The target was a nitrogen-fixing NifU domain protein from Candidatus Parvarchaeota, possibly a single domain of the full protein. The binder was a helical miniprotein of 66 residues.

Target sequence: MEDDKFYELVELYRNPEHYGKLSKYNYSENGYSPSCGDKFSVYLDVENGIVKDASFDGKGCVISTVSLSKLCSFLIGKPLKEIEKMELKDVESLLGIEDISISRVKCATVGLDAVKKVYKEVKGS

Starting binder: SQEFFEKFFEKIARKRFSKESYEKAKSILERHKINVDNPFDLVELLFDAERYSDEETLEKIKRILQ

Folding the sequences together gives this model.
């Protein structure tokens, strides 16, 4: 792992982007990671299928917190449906990390899974 | 291993974490014979050692490693 990427992750964990409940949102979901004991919520303002804004709050490990922060940054301005085909490899790309250990996979995908639940809600309406 | 953790701390983590957090984390791993060879697990441990009691820190690292 490159030192610069590692420092970036540590700094983002200490000061995550998109942290805090949105003042305006129409969808939210909870995320849980049993392996880390993570508990967080994701908030999305989705208008006409487009993610206008995204945030999260709660408590989690480094990987889950940073992946949520980067996922929120990625989604803003994009069709929510892009989440449908996203997988672990896409989260690894957002983080700039390869070969996340098996014990960390659930931490890395907890945000992705929560947003997929929102998409199912949006799609089913 | 302890040797991996020492090298990781000196090379990378010392700029971002206190020696106190390192010594606490190291002591927990040694006393409980826990082996950590993943840098992210070590970063988590260092953050937890910074924030939580020894008992809470131990519980969190055990949960991650099973």
């Amino acid at each position: 792992m490159e030192d610069d990427k590692f420092y970036e992750l540590v700094e983002l964990y200490r000061n995550p982007e998109h942290y805090g409940k949105l003042s305006k949102y129409n969808y939210s979901e909870n995320g849980y990671s049993p392996s880390c004991g993570d508990k967080f919520s994701v908030y999305l303002d989705v208008e006409n299928g487009i993610v206008k804004d995204a945030s999260f709050d709660g408590k989690g490990c480094v990987i889950s917190t940073v992946s949520l922060s980067k996922l929120c940054s990625f989604l803003i301005g994009k069709p929510l449906k892009e989440i449908e085909k996203m997988e672990l490899k896409d989260v690894e790309s957002l983080l700039g990390i390869e070969d996340i250990s098996i014990s960390r996979v659930k931490c890395a995908t907890v945000g992705l899974d929560a947003v997929k639940k929102v998409y199912k809600e949006v799609k089913g309406s | 291993s302890q040797e991996f953790f020492e090298k990781f701390f000196e090379k990378i983590a010392r700029k971002r974490f206190s020696k106190e957090s390192y010594e606490k984390a190291k002591s927990i791993l040694e006393r409980h014979k826990i082996n950590v060879d993943n840098p992210f697990d070590l970063v988590e441990l260092l953050f937890d050692a910074e924030r939580y009691s020894d008992e809470e820190t131990l519980e969190k690292i055990k949960r991650i490693l099973q």

The site combined a target helix bearing F6, Y7, V10, Y13 and R14 with a neighbouring surface around C61, V62, I63, I97 and R104. It offered hydrophobic patches bordered by charges, which the binder approached mainly with its first and third helices.

All structures and binding effects described here came from a prediction model, so they are plausible estimates and not measurements. Each mutant was built on, and compared with, the best design so far, called the working design.

## Mutant 1: F40L/F47I

F40L/F47I was predicted to be tolerated, without displacing the starting design. Both changes put aliphatic side chains in place of rings on the binder's third helix. F40 had lain against target M1, F6, L9, I63 and I97, whereas leucine reached only M1 and I63. I47 kept target Y13 and V62 but lost V10 and R14. Apparently neither ring was indispensable.

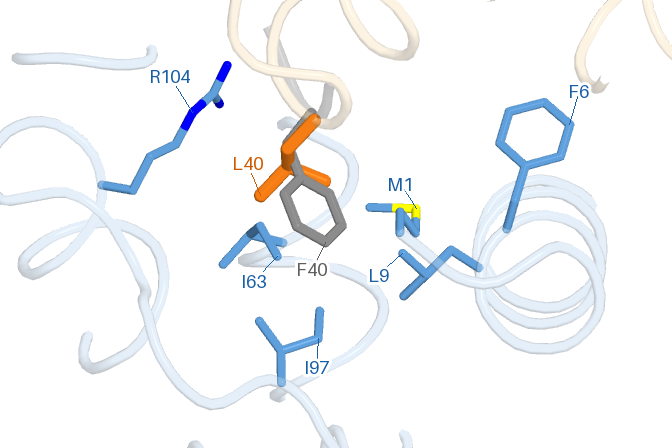
F40L is shown among target M1, F6, L9, I63 and I97, with the old side chain gray, the new one orange and target residues blue. In every panel, a dashed line is a polar contact in that particular model; the discussion ignores those that don't recur across predictions.

## Mutant 2: F17Y/F47A

F17Y/F47A underperformed in silico. Binder F17, in a loop, had rested on target V10, while F47 had covered V10, Y13, R14 and V62. Alanine would leave much of that patch bare, and tyrosine would bring a hydroxyl near nonpolar surface. Either could have been costly, but the mutant could not be placed reliably on the target.

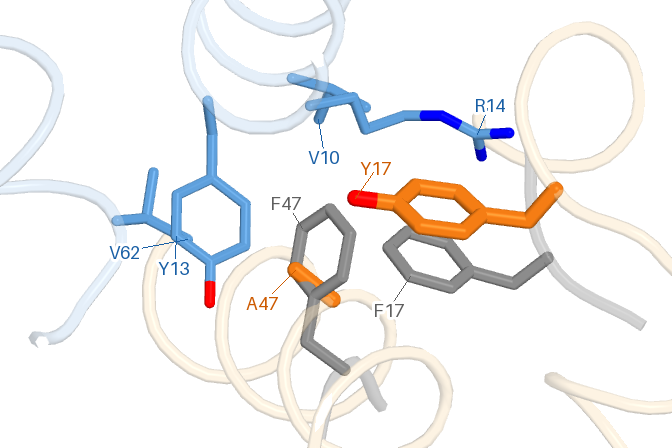
F47A and F17Y are shown with target V10, Y13, R14 and V62.

## Mutant 3: F8W/F17E

F8W/F17E was expected to hurt binding. The original phenylalanines had touched target F6, from the binder's first helix, and V10, from the loop. No dependable pose emerged. A charged glutamate is a poor partner for valine, which may explain the loss, although the bulkier tryptophan could also have contributed.

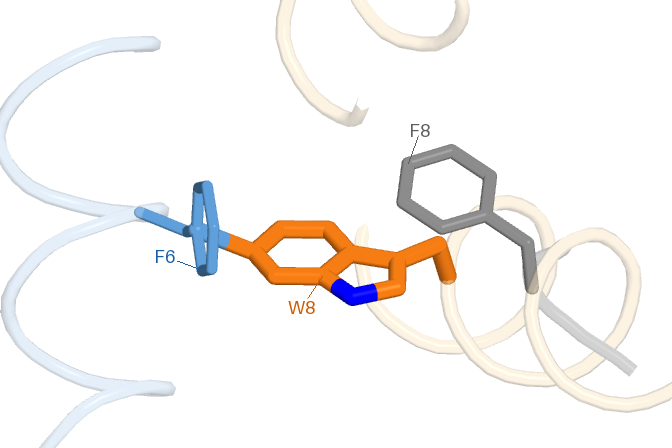
F8W is shown beside target F6.

## Mutant 4: K15L/E50Q

K15L/E50Q left the score essentially unchanged and was not kept. On the binder's first helix, K15 had only grazed target Y7; on the third, E50 had formed a salt bridge with target R14. Glutamine cannot preserve that charge pairing, so the bridge may have been dispensable, though the new contacts were uncertain.

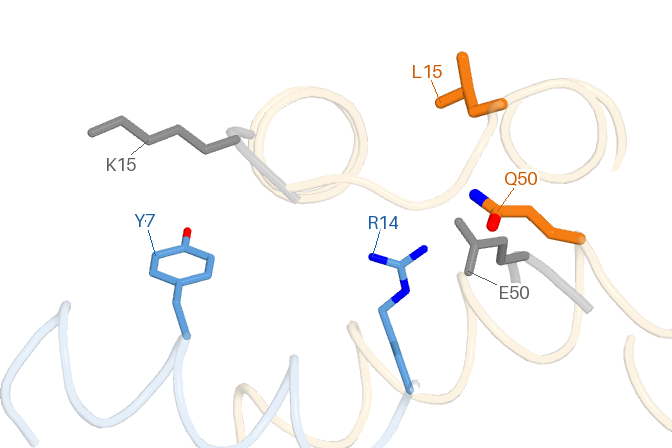
E50Q and K15L are shown with target R14 and Y7.

## Mutant 5: R51E/R63V

R51E/R63V performed about as well as the working design in silico and was set aside. Binder R51 had leaned on target Y13 and hydrogen-bonded to it, while R63, on the fourth helix, had touched target S35. The modelled pose was unreliable, but tolerance of both a charge reversal and a shorter side chain suggested that neither arginine was essential.

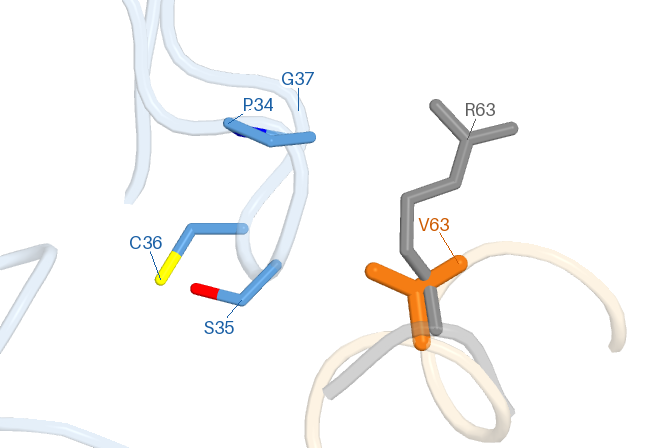
R63V is shown beside target P34, S35, C36 and G37.

## Mutant 6: E44D/F47Y

E44D/F47Y was predicted to be neutral, so the starting design stayed. Binder E44, on the third helix, had packed against target C61, V62 and R104, hydrogen-bonded to the V62 backbone and formed a salt bridge with R104. Aspartate retained the carboxylate, and tyrosine retained the ring at position 47. That conservatism may explain the result, though no firm pose confirmed it.

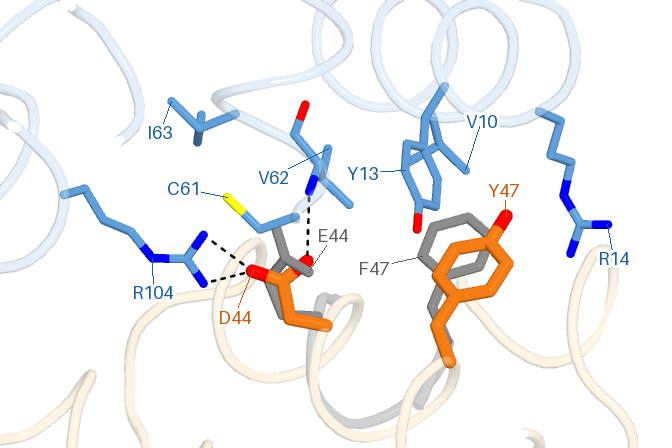
E44D and F47Y are shown with target Y13, R14, C61, V62 and R104.

## Mutant 7: E44V/E50R

E44V/E50R gave a predicted loss. Both binder glutamates had paired with target arginines, E44 with R104 and E50 with R14. Valine could supply neither the salt bridge nor the hydrogen bond to the V62 backbone, and R50 might repel R14. With the pose unresolved, the two effects could not be separated.

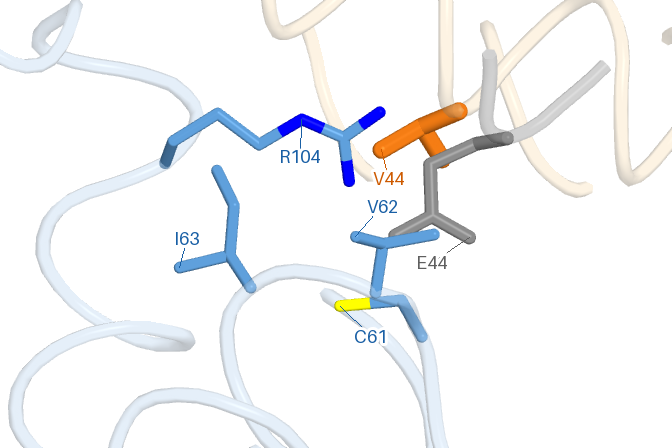
E44V is shown with target C61, V62, I63 and R104.

## Mutant 8: E44M/R51T

E44M/R51T was inferior by the score and yielded no trustworthy pose. Methionine roughly matched glutamate's length but lacked its charge, while threonine was probably too short to reach target Y13 as R51 had. Since R51 had been replaced without penalty in mutant 5, losing the carboxylate beside target V62 and R104 seemed the likelier cause.

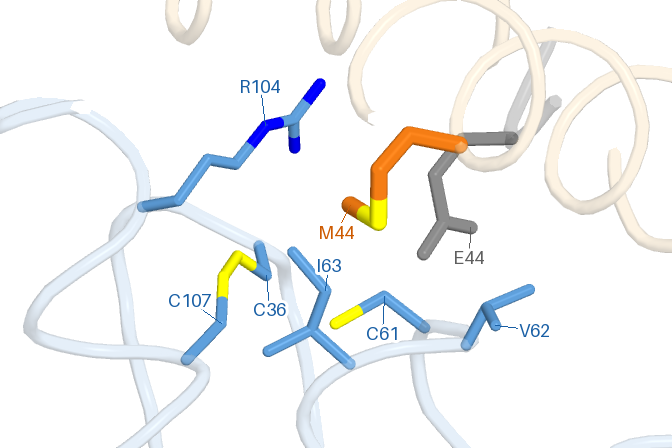
E44M is shown among target C36, C61, V62 and R104.

## Mutant 9: R16K/F47L

R16K/F47L brought neither a predicted gain nor a loss and was not adopted. R16, on the binder's first helix, had lain along target Y7 and V10, with a salt bridge to E11 and a backbone hydrogen bond to R14. Lysine conserved the charge, and leucine kept position 47 hydrophobic. Both plausibly served as substitutes, although their contacts remained undetermined.

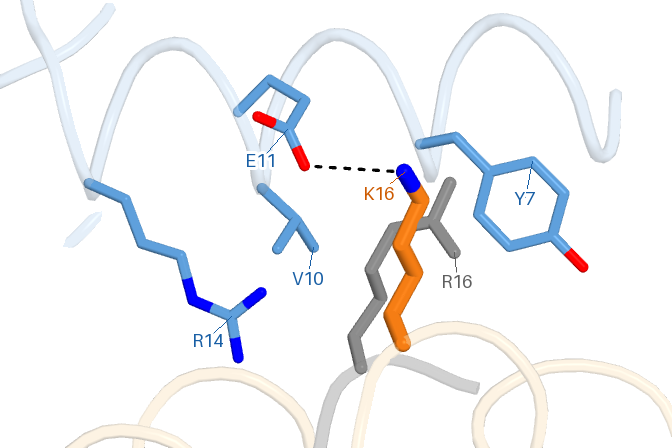
R16K is shown with target Y7, V10, E11 and R14.

## Mutant 10: F8M/D41H

F8M/D41H was predicted to be damaging. Binder F8 had met target F6 ring to ring, and D41, on the third helix, had provided a second salt bridge to target R104. Histidine removed that negative charge, a plausible source of the loss. Without a reliable pose, methionine's share could not be judged.

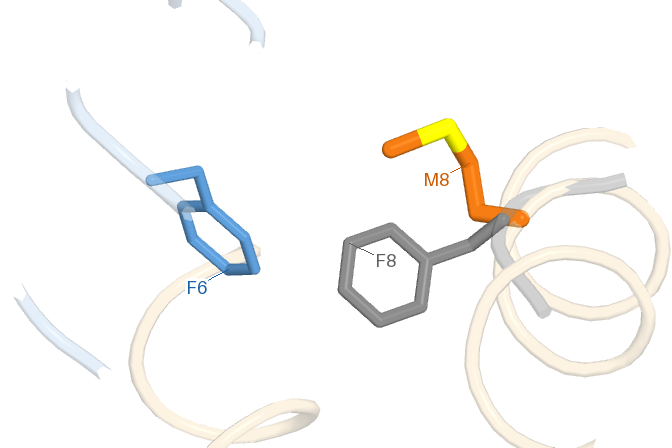
F8M is shown near target F6, with the mutant laid onto the earlier design's pose.

## Mutant 11: K11R/E44D

K11R/E44D outperformed the starting design in silico and became the working design. K11, on the binder's first helix, had scarcely reached target D3 and Y7, whereas arginine formed a salt bridge with D3. D44 preserved the bonds to target R104 and the V62 backbone. Binder K15 also settled against Y7, and F40 gained a backbone hydrogen bond with R104. The new bridge was an attractive explanation, but neither change was tested alone.

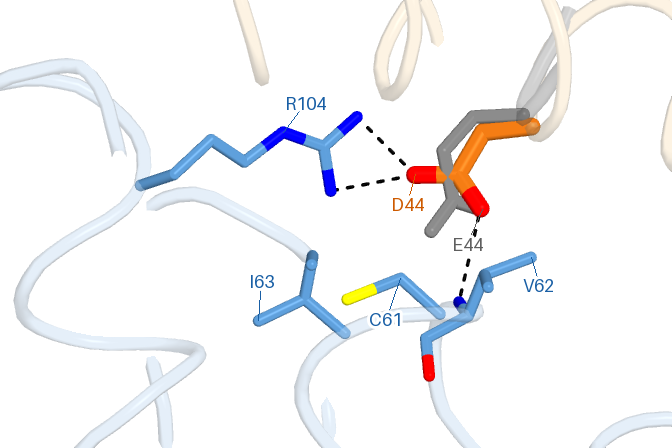
E44D is shown with target C61, V62, I63 and R104.

## Mutant 12: F8L/F40W

F8L/F40W was predicted to be tolerated but was not carried forward. Leucine lost the steady contact that binder F8 had made with target F6. Tryptophan kept target L9, I63 and I97 and added F6, although the backbone hydrogen bond to R104 disappeared. The gain and losses may have offset one another.

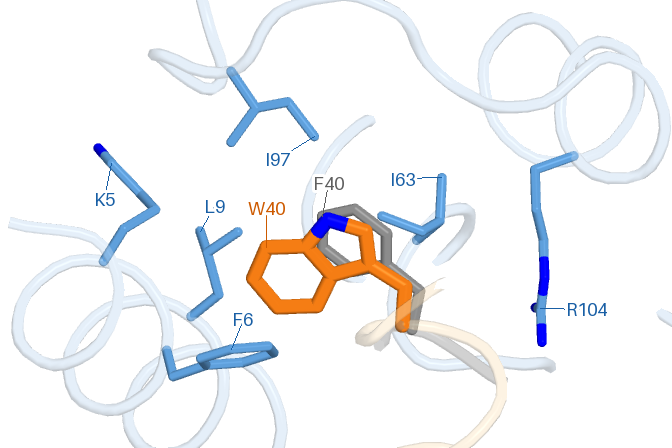
F40W is shown among target F6, L9, I63, I97 and R104.

## Mutant 13: N38S/D44Y

N38S/D44Y produced a large predicted loss and no credible pose. Binder N38, in a loop, had hydrogen-bonded to target S101, which the shorter serine might not reach. Tyrosine put a bulky, uncharged ring where D44 had engaged target R104 and the V62 backbone. Together with the valine and methionine mutants, this suggested that position 44 needed an acid.

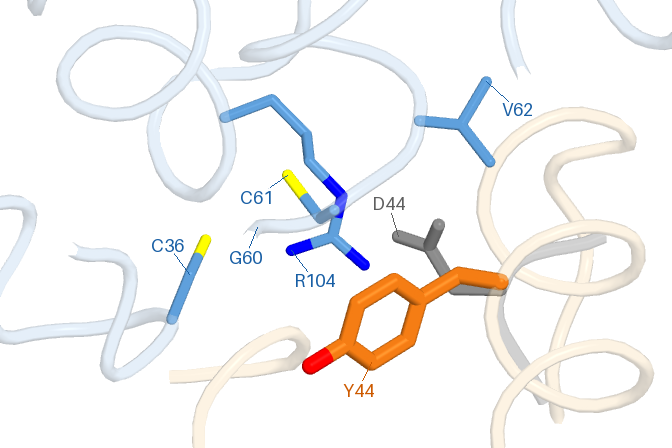
D44Y is shown among target C36, G60, C61, V62 and R104.

## Mutant 14: F47Y/R63F

F47Y/R63F underperformed the working design in silico. It added a hydroxyl to the ring covering target V10, Y13, R14 and V62, and replaced the arginine beside target S35 with a nonpolar ring. The pose was uncertain, and the old contacts gave no clear explanation, since both positions had accepted changes before.

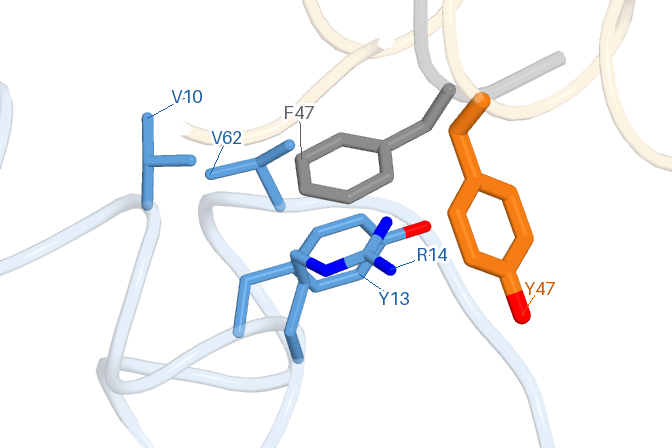
F47Y is shown with target V10, Y13, R14 and V62.

## Mutant 15: F8P/F47Y

F8P/F47Y was expected to hurt binding. Proline removed the ring facing target F6 and, lacking a backbone amide hydrogen, may have disturbed the binder's first helix. No pose was firm enough to check this, and Y47, shared with the preceding mutant, could also have contributed.

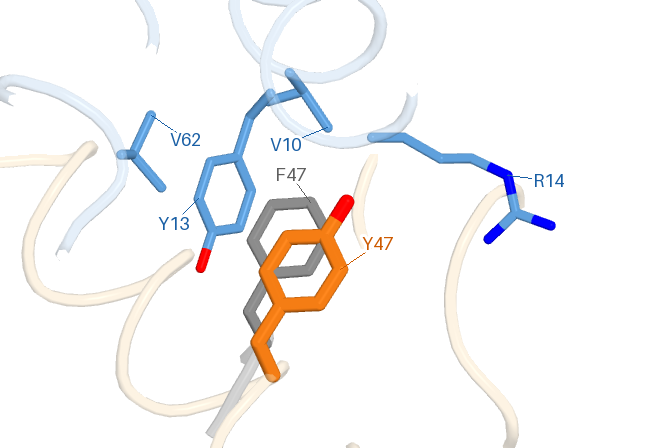
F47Y is shown against target V10, Y13, R14 and V62.

## Mutant 16: I12M/P39R

I12M/P39R delivered a large predicted gain and became the working design. On the binder's first helix, I12 had contacted target F6 and Y7; the longer, flexible methionine reached V10 as well. On the third, P39 had only brushed target F6, whereas arginine packed against it and formed a salt bridge with target D99. Better coverage and charge pairing may both have helped, despite the loss of binder F40's backbone hydrogen bond with R104.

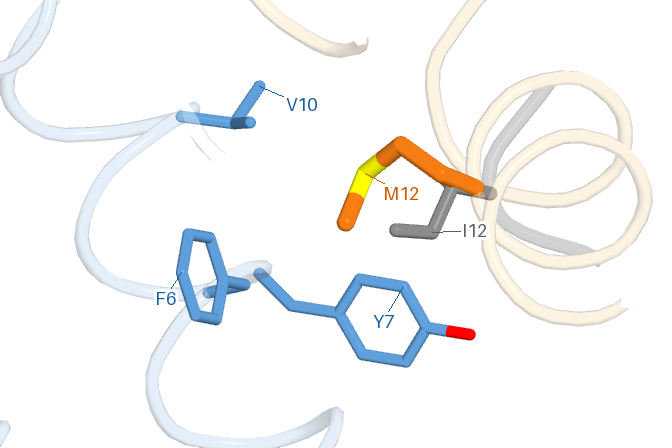
I12M is shown with target F6, Y7 and V10.

## Mutant 17: F17Y/Y52L

F17Y/Y52L was far inferior by the score and could not be positioned with confidence. Both changes lay in binder loops, where F17 had rested on target V10 and Y52 had hardly touched target K59. Every mutant replacing F17 had now fared worse, hinting that V10 favored a nonpolar partner. An effect of Y52L on the binder's own fold remained possible.

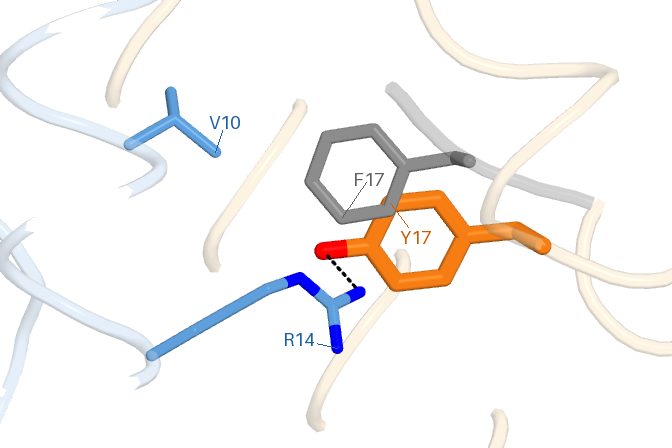
F17Y is shown beside target V10 and R14.

## Mutant 18: F40I/F47L

F40I/F47L was predicted to be advantageous and was kept. Isoleucine gave up target F6 and L9, retained I63 and I97, and gained I100. Leucine held target Y13 and V62 but released V10 and R14.

Elsewhere, binder R39 paired with target E2, V43 moved from V62 to F6, and I64 gained a backbone hydrogen bond with S103. The contacts of binder M12 with V10 and N38 with S101 were lost. The smaller side chains may have let the binder reseat itself, although the similar pair in mutant 1 had been neutral in the starting design.

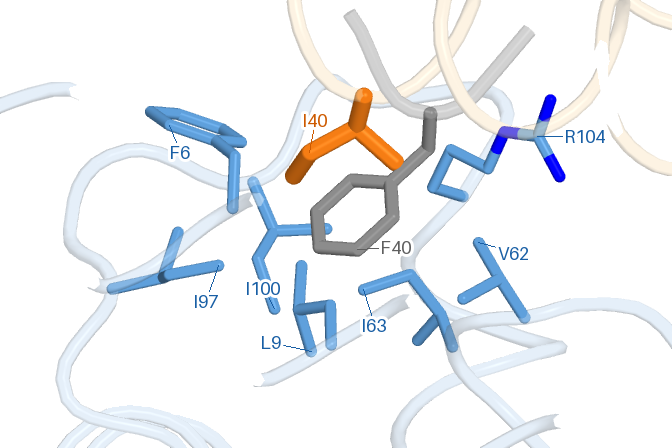
F40I is shown among target F6, L9, I63, I97 and I100.

## What the predictions favored

The best design carried K11R/I12M/P39R/F40I/E44D/F47L. It was far superior to the start by the score, and its interface was modelled with confidence.

Final binder: SQEFFEKFFERMARKRFSKESYEKAKSILERHKINVDNRIDLVDLLLDAERYSDEETLEKIKRILQ

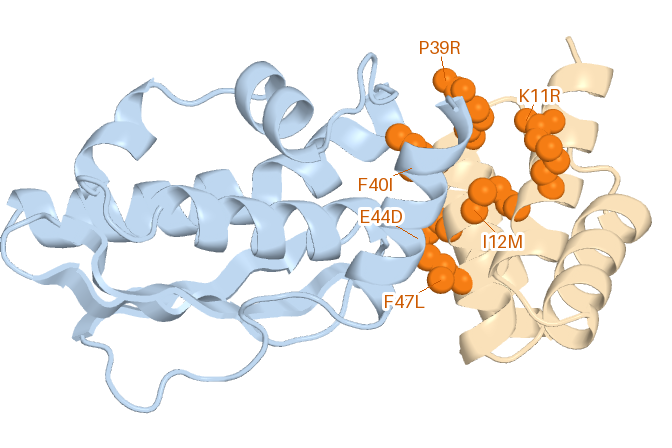
The final complex is shown with the target pale blue, the binder pale orange and the changed side chains as orange spheres.

Because changes came in pairs, individual preferences remained inferences. The predictions favored hydrophobic cover for target F6, Y7 and V10, supplied by binder F8, M12, F17 and V43. Medium-sized aliphatic residues suited position 40, against target I63, I97 and I100, and position 47, against Y13 and V62.

The clearest polar preference was an acid at binder position 44, engaging target R104 and the V62 backbone, with D41 as a second partner for R104. Binder arginines at 11, 16 and 39 complemented target D3, E11 and E2, while positions 15, 50, 51 and 63 appeared more forgiving.

The predictions argued against removing the acids at binder positions 41 or 44, placing more polar side chains at 17, shrinking 47 to alanine, facing target R14 with arginine at 50, or putting proline at 8 in the first helix.